# A nanobody against a Gilvimarinus cupin domain-containing protein

The target, a cupin domain-containing protein from Gilvimarinus: MSFHVIMSKVQNCSILTRSGEPETVEIGVVGWTLQTMNDSGVSLLVLRAEPEADYFAMHTSDEAWLAYVIKGCATLIAGSEPDDITDGIDCYAGDFITFDASTPHAWQTDGHSFEVVLAKLAA

The starting nanobody: QVQLVETGGGLVQTGGSLRLSCKASGRLSPPGRIGWFRQAPGKERDFVAKIQWVGTITTYADSVKGRFTISRDNASNMVYLLMNNLKPEDTAVYYCAAADLGRRPGVEAEDYEYWGQGTQVTVSS

Modelled complex:
């Protein structure tokens, strides 16, 4: 026995009829680009770095995120303040990363390309 | 200021192994990278390998990939270059180099700000 409800039964929710375009956001760090898509209560970010990208210095987000590395690699740098760097975690394509809200972090690609998608987590 | 001191060079036979060490002292801010370069007589300094100062992502020149391994010991601020299956063409002065973070890929000598004095590696046939 199989049972499922697919989008054709939802009046205002159709995956195939949505045609929004991602918004490109300038983030002020050379070699990095950010695209955002907010649709139907879902928020996604795609963060990309060129091989020559600058160090993406310590920053936080007010939201919690689940990230999935699409391509390349980078070191996710941990610290408590902009100049208090304590550790790093290497991230490769296929890895999942969870960010709690307000977690300080930085990205270093060091000559590698890097691409990650992030989904906003509910509080 | 970062100071770099290489050790571990010497004479080794073809097919042999050698481990170079680089002791880094002083301050890097923000997090940087350490690399190994080599200079054969009459040649420019060529990239060999690099590793991030924080984390462990590595990059190798094609000519050494699969034979050389760069690693780092966080507790001692040491960077190592393990060289296996050495060949006469690996004969060179090997330099440890360090750089602050930046947008350069770190595979050219000009990308590095701090240099050690070098250690000679000679591979005999």
């Amino acid at each position: 026995m199989s049972f499922h409800v697919i989008m054709s039964k939802v009046q205002n929710c159709s995956i195939l009829t949505r045609s929004g375009e991602p918004e490109t956001v300038e983030i002020g760090v050379v070699g990095w680009t950010l695209q955002t898509m907010n649709d139907s209560g879902v928020s996604l970010l795609v963060l990309r770095a060129e091989p020559e990208a600058d160090y993406f210095a310590m920053h936080t987000s007010d939201e919690a995120w689940l990230a999935y590395v699409i391509k390349g690699c980078a070191t996710l740098i941990a610290g408590s303040e902009p100049d208090d760097i304590t550790d790093g975690i290497d991230c490769y394509a296929g890895d999942f990363i969870t960010f709690d809200a307000s977690t300080p972090h930085a990205w270093q690609t060091d000559g590698h390309s890097f691409e990650v998608v992030l989904a906003k987590l509910a509080a | 200021q970062v100071q770099l001191v290489e050790t571990g060079g010497g004479l080794v036979q073809t097919g042999g192994s050698l481990r170079l060490s680089c002791k880094a002292s002083g301050r890097l801010s923000p997090p940087g990278r350490i690399g190994w370069f080599r200079q054969a007589p009459g040649k420019e300094r060529d990239f060999v390998a690099k590793i991030q100062w924080v984390g462990t992502i590595t990059t190798y020149a094609d000519s050494v990939k699969g034979r050389f391994t760069i690693s780092r010991d966080n507790a001692s601020n040491m960077v190592y270059l393990l060289m296996n299956n050495l060949k006469p063409e690996d004969t060179a002065v090997y330099y440890c180099a360090a750089a602050d973070l930046g947008r350069r890929p770190g595979v050219e000598a000009e990308d590095y700000e701090y240099w050690g004095q070098g250690t000679q590696v000679t591979v005999s046939s």

Numbering is sequential along each chain, with no antibody scheme applied. All structures and binding effects were predicted from modeled interfaces rather than measured.

The site combined strands with acidic loops. Binder P31 in CDR1 rested against target Y55, I77 and I85, while binder R33 and K50 formed salt bridges with target D110. CDR2 lay across the strands around target T75 and D90, and CDR3 reached target D54, Y55 and Q108.

## Round 1: P31->F, R103->S

As modeled, P31->F with R103->S appeared to impair binding. Binder P31 had met target Y55, I77 and I85, and binder R103 had met target D54. The variant could not be placed reliably, leaving the cause unresolved.

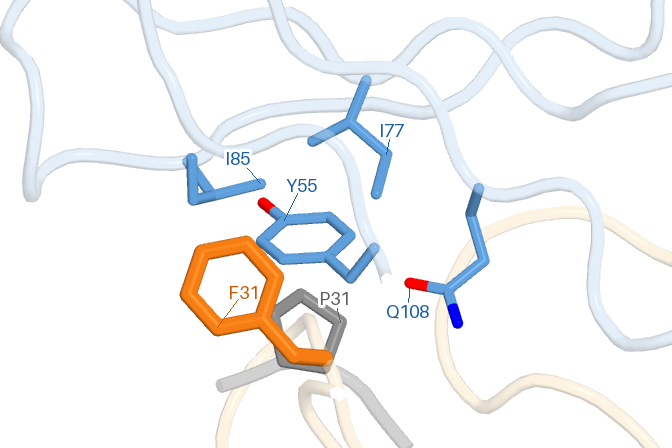
P31->F near target Y55, I77 and I85, with the old side chain gray, the new one orange and target residues blue. Throughout, dashed lines are the polar contacts of just the one model drawn; the text counts only contacts that most of the models share.

## Round 2: Q52->K

Q52->K lowered predicted affinity. The glutamine had hydrogen-bonded to target T75 and lain against Q108 and D110. Lysine gave no dependable pose, suggesting that a positive charge could not replace the amide's fit, even beside an aspartate.

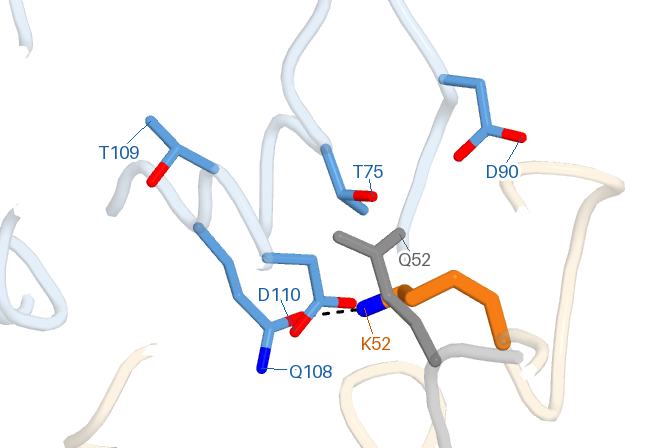
Q52->K near target T75, Q108 and D110.

## Round 3: G55->D

The G55->D variant was predicted to engage the target less strongly than the starting design. The glycine had grazed target T75, G88 and D90. The new pose was uncertain, but aspartate may have brought crowding or repulsion from target D90.

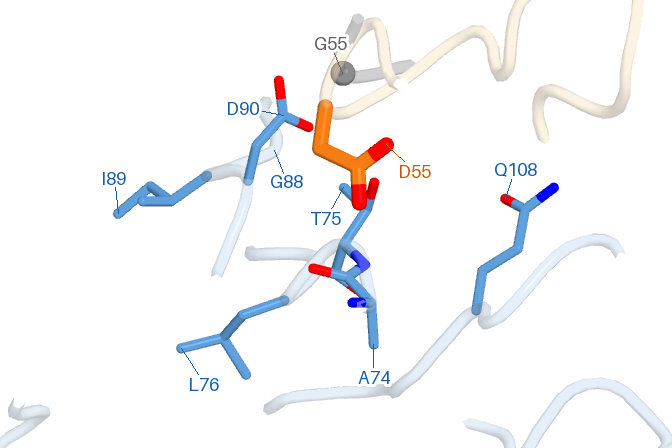
G55->D laid onto the earlier pose, near target T75, G88 and D90.

## Round 4: R104->G

Modeling R104->G indicated enhanced binding, and this became the best design so far. The arginine had held no lasting contact, whereas glycine brushed target E52, A53 and D54. Its small size or flexibility may have let CDR3 approach this loop.

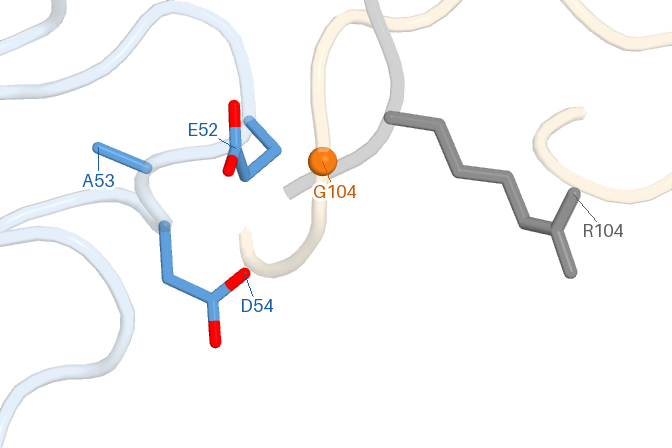
R104->G beside target E52, A53 and D54.

## Round 5: Q52->L, L101->P, G106->I

Together, Q52->L, L101->P and G106->I lowered expected affinity. Of these binder positions, only Q52 had steady contacts in the best design so far. Leucine could not supply its hydrogen bond to target T75, a possible cause, though no reliable pose emerged.

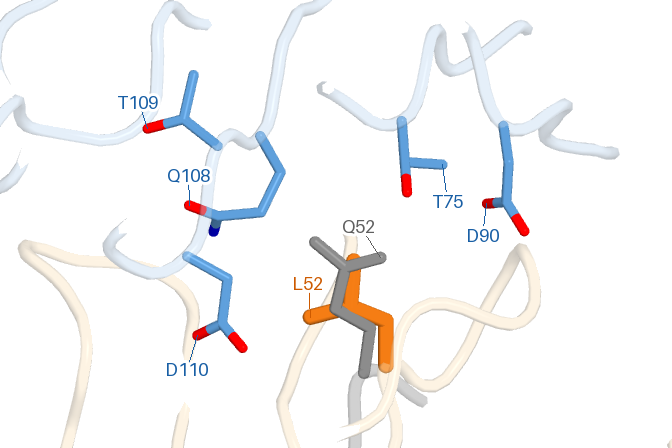
Q52->L near target T75, Q108 and D110.

## Round 6: I57->M, G104->L, P105->L

The variant with I57->M, G104->L and P105->L was computed to bind far less strongly than the best design so far. Binder I57 had nestled against target C73, A74, D90 and H112, while binder G104 and P105 lay by target E52. With both regions changed and the new pose uncertain, the loss could not be assigned.

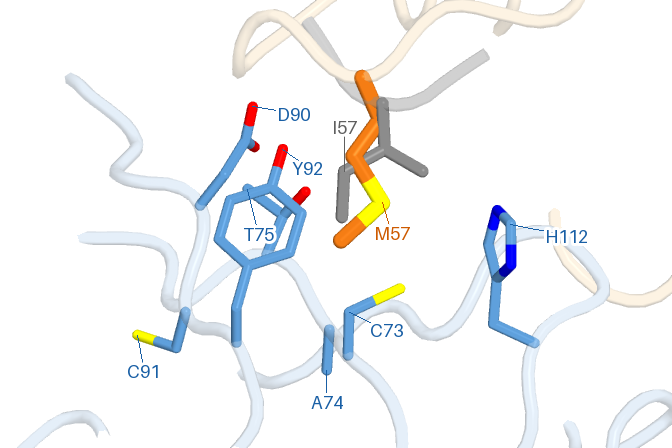
I57->M near target C73, A74, D90 and H112.

## Round 7: I57->T, L101->F

In the model, I57->T with L101->F appeared to impair binding severely. No trustworthy pose resulted. Smaller, more polar threonine may have covered target C73 and A74 poorly, although phenylalanine could also have interfered where binder L101 had lacked steady contact.

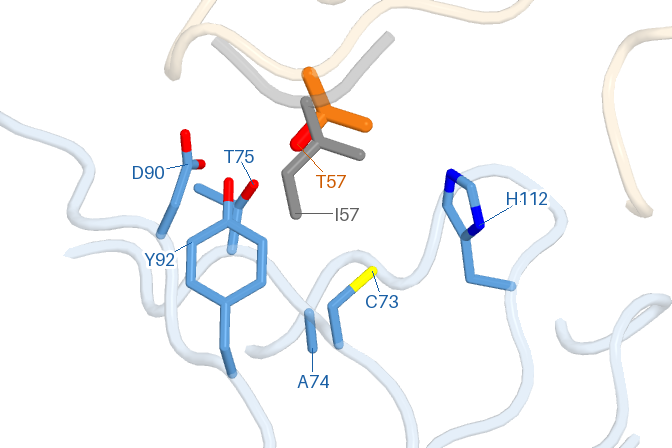
I57->T near target C73, A74, D90 and H112.

## Round 8: Q52->M, G102->S, P105->F

Q52->M, G102->S and P105->F sharply lowered predicted affinity. They replaced the amide bonded to target T75, a glycine skimming target D54 and Y55, and a proline against target E52. The variant's placement was too uncertain to show which mattered.

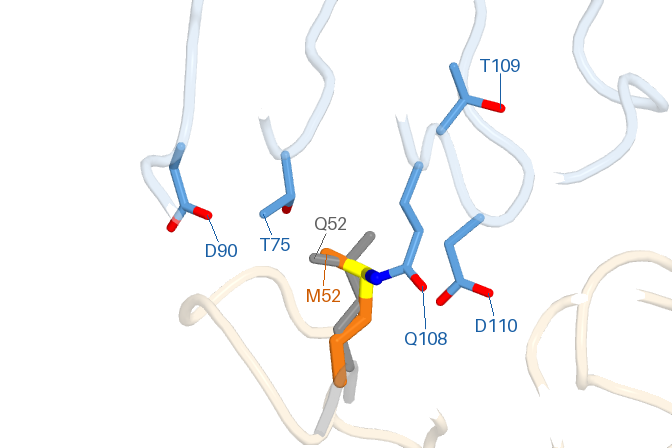
Q52->M near target T75, Q108 and D110.

## Round 9: P30->A, A99->T, R103->K

The variant with P30->A, A99->T and R103->K was predicted to engage the target far more strongly than the best design so far, and all three mutations joined R104->G. Binder P30 had reached only target Y55, whereas alanine also met I77 and I85. Binder K103 settled against target D54, which the arginine had by then only grazed, and binder position 99 still made no steady contact.

Elsewhere, binder P31 gained a backbone hydrogen bond to target Q108, and binder R33 and V54 gained packing against target D110 and I85, respectively. Removing the proline's constraint may have seated CDR1 better on the hydrophobic patch, but none of the three mutations was tested alone.

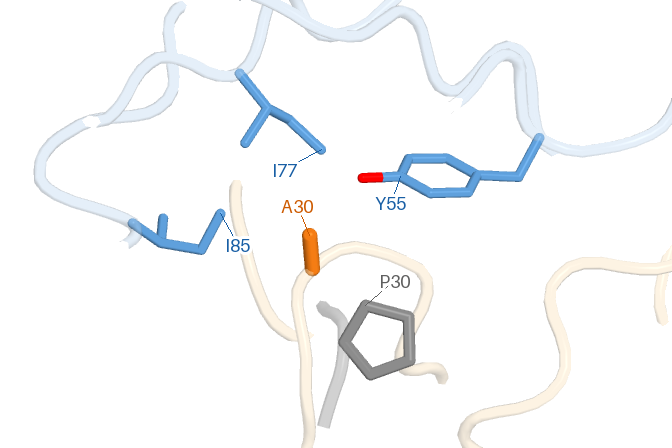
P30->A near target Y55, I77 and I85, with the old binder laid onto the new pose.

## Round 10: P31->L, T58->S, G104->Y

Modeled together, P31->L, T58->S and G104->Y appeared to impair binding greatly. Binder Y104 kept the backbone hydrogen bond to target D54 and added packing against E52, D110 and G111. Binder S58 preserved the backbone bond to target H112.

However, binder L31 lost the proline's hold on target Y55 and Q108, and binder A30 left the hydrophobic patch. These losses probably outweighed the gains, which included a backbone bond from binder G32 to target Q108.

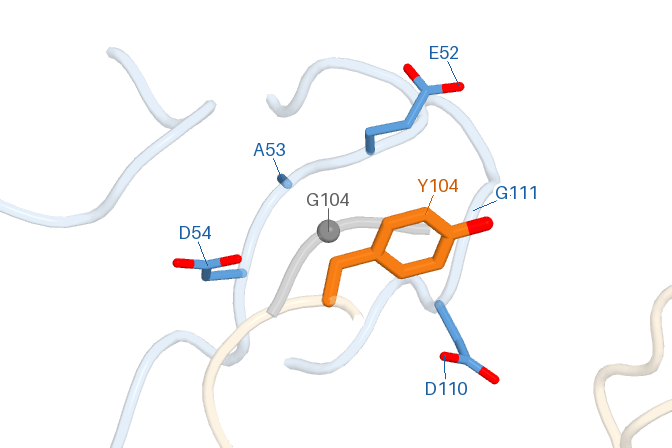
G104->Y near target E52, D54, D110 and G111.

## Round 11: T56->Y, G106->A

T56->Y with G106->A raised predicted affinity, and both were carried forward. Tyrosine kept the backbone hydrogen bond to target D90 but gave up threonine's side-chain bond. Binder position 106 had no steady contact before or after. The contacts did not explain the gain.

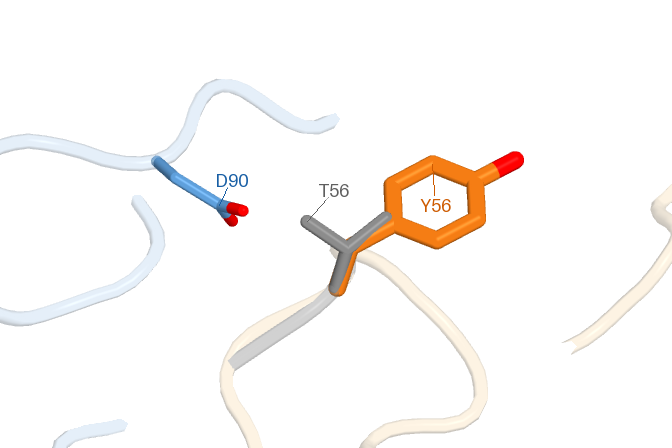
T56->Y beside target D90.

## Round 12: Y56->T, K103->N, E113->D

The variant with Y56->T, K103->N and E113->D was expected to bind less strongly than the best design so far. Threonine restored the side-chain bond to target D90, while binder position 103 still grazed target D54 and binder position 113 stayed unengaged. Binder Q52 lost its packing against target Q108, and binder T58 its backbone bond to target H112, perhaps costing more than the restored bond repaid.

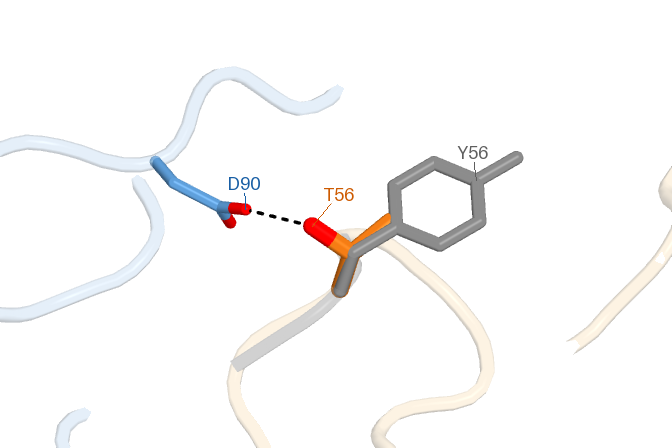
Y56->T beside target D90.

## Round 13: V54->Q

Modeling V54->Q left binding about the same, and valine was retained. Valine had touched target I77 and I85, glutamine only I77. Binder A30 lost contact with target Y55, while binder K50 gained packing against target D110, possibly in compensation.

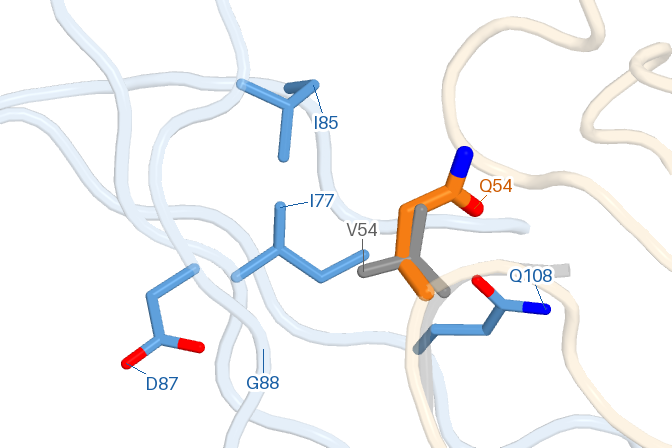
V54->Q near target I77 and I85.

## Round 14: A109->P

A109->P kept predicted affinity essentially unchanged and was not adopted. Neither residue made steady contact with the target, consistent with a position outside the interface.

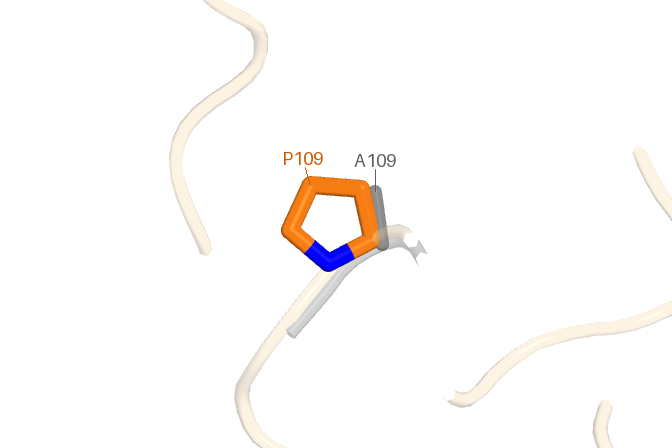
A109->P, with no target residue close enough to be drawn.

## Round 15: I57->Y, T58->I

The variant with I57->Y and T58->I was computed to engage the target far less strongly than the best design so far. Tyrosine still met target C73, A74 and D90, but exchanged H112 for Y92 and hydrogen-bonded to the backbone of target C91. Binder I58 lost the backbone bond to target H112.

Hydrogen bonds from binder P31 and Q52 to target Q108, and from binder K50 to target D110, also disappeared. Such widespread losses suggested that the pair had shifted the binder's seating.

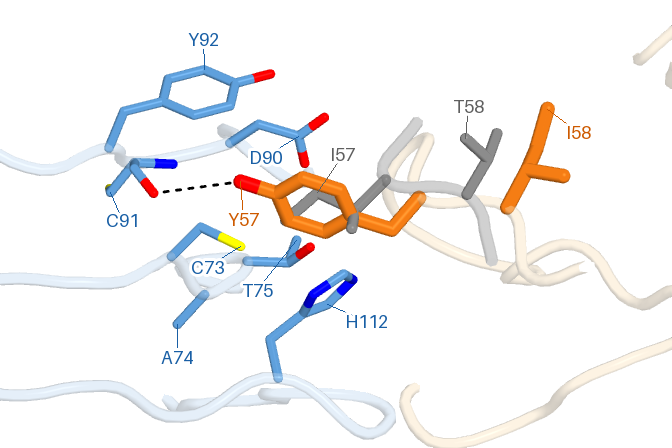
I57->Y and T58->I near target C73, C91, Y92 and H112.

## Round 16: K103->R, G104->R, P105->N

As modeled, K103->R, G104->R and P105->N appeared to impair binding. Binder R103 still grazed target D54 and binder R104 kept the backbone bond to it, but neither formed a salt bridge. Binder N105 met target G111 instead of E52. Losing the glycine and proline may have unsettled the loop.

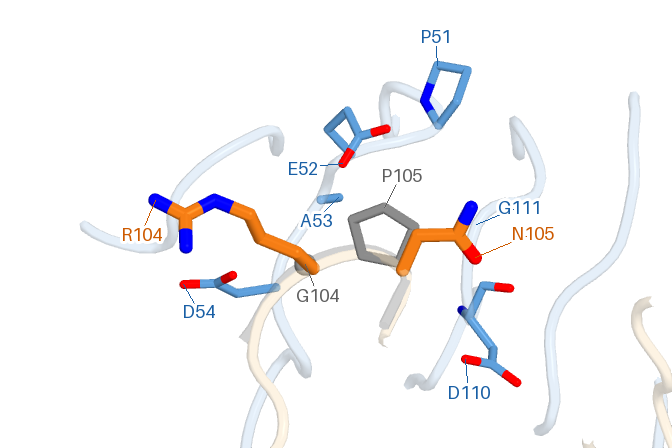
G104->R and P105->N near target E52, D54 and G111.

## The final design

The best design overall came from round 11 and carried P30->A, T56->Y, A99->T, R103->K, R104->G and G106->A. It was predicted to bind far better than the start, with moderate confidence in the modeled interface.

Its sequence: QVQLVETGGGLVQTGGSLRLSCKASGRLSAPGRIGWFRQAPGKERDFVAKIQWVGYITTYADSVKGRFTISRDNASNMVYLLMNNLKPEDTAVYYCAATDLGKGPAVEAEDYEYWGQGTQVTVSS

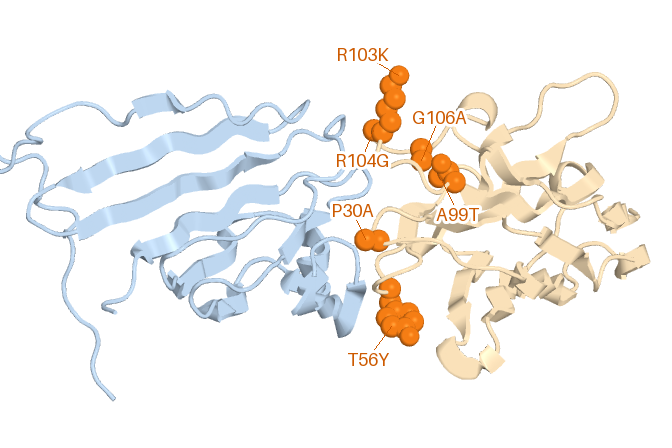
The final complex, with the target pale blue, the binder pale orange and side chains differing from the start as orange spheres.

## What the target wanted from a binder

The predictions favored compact, nonpolar binder residues, A30 and P31, at the patch formed by target Y55, I77 and I85. The best design also kept positive R33 and K50 against target D110, though neither was varied.

In CDR2, they favored the amide of Q52 at target T75 and Q108, and branched, hydrophobic I57 against target C73, A74 and H112. Binder positions 56 and 58 supplied backbone bonds to target D90 and H112, binder T59 also bonded to H112, and binder position 54 accepted valine or glutamine. In CDR3, glycine was favored at 104, where the backbone met target D54.

The predictions disfavored lysine at binder position 52, aspartate at 55 and arginine at 104, so adding positive charge near this acidic site offered no easy gain. Every variant replacing binder P31, I57 or P105 also fared worse, although always alongside other mutations.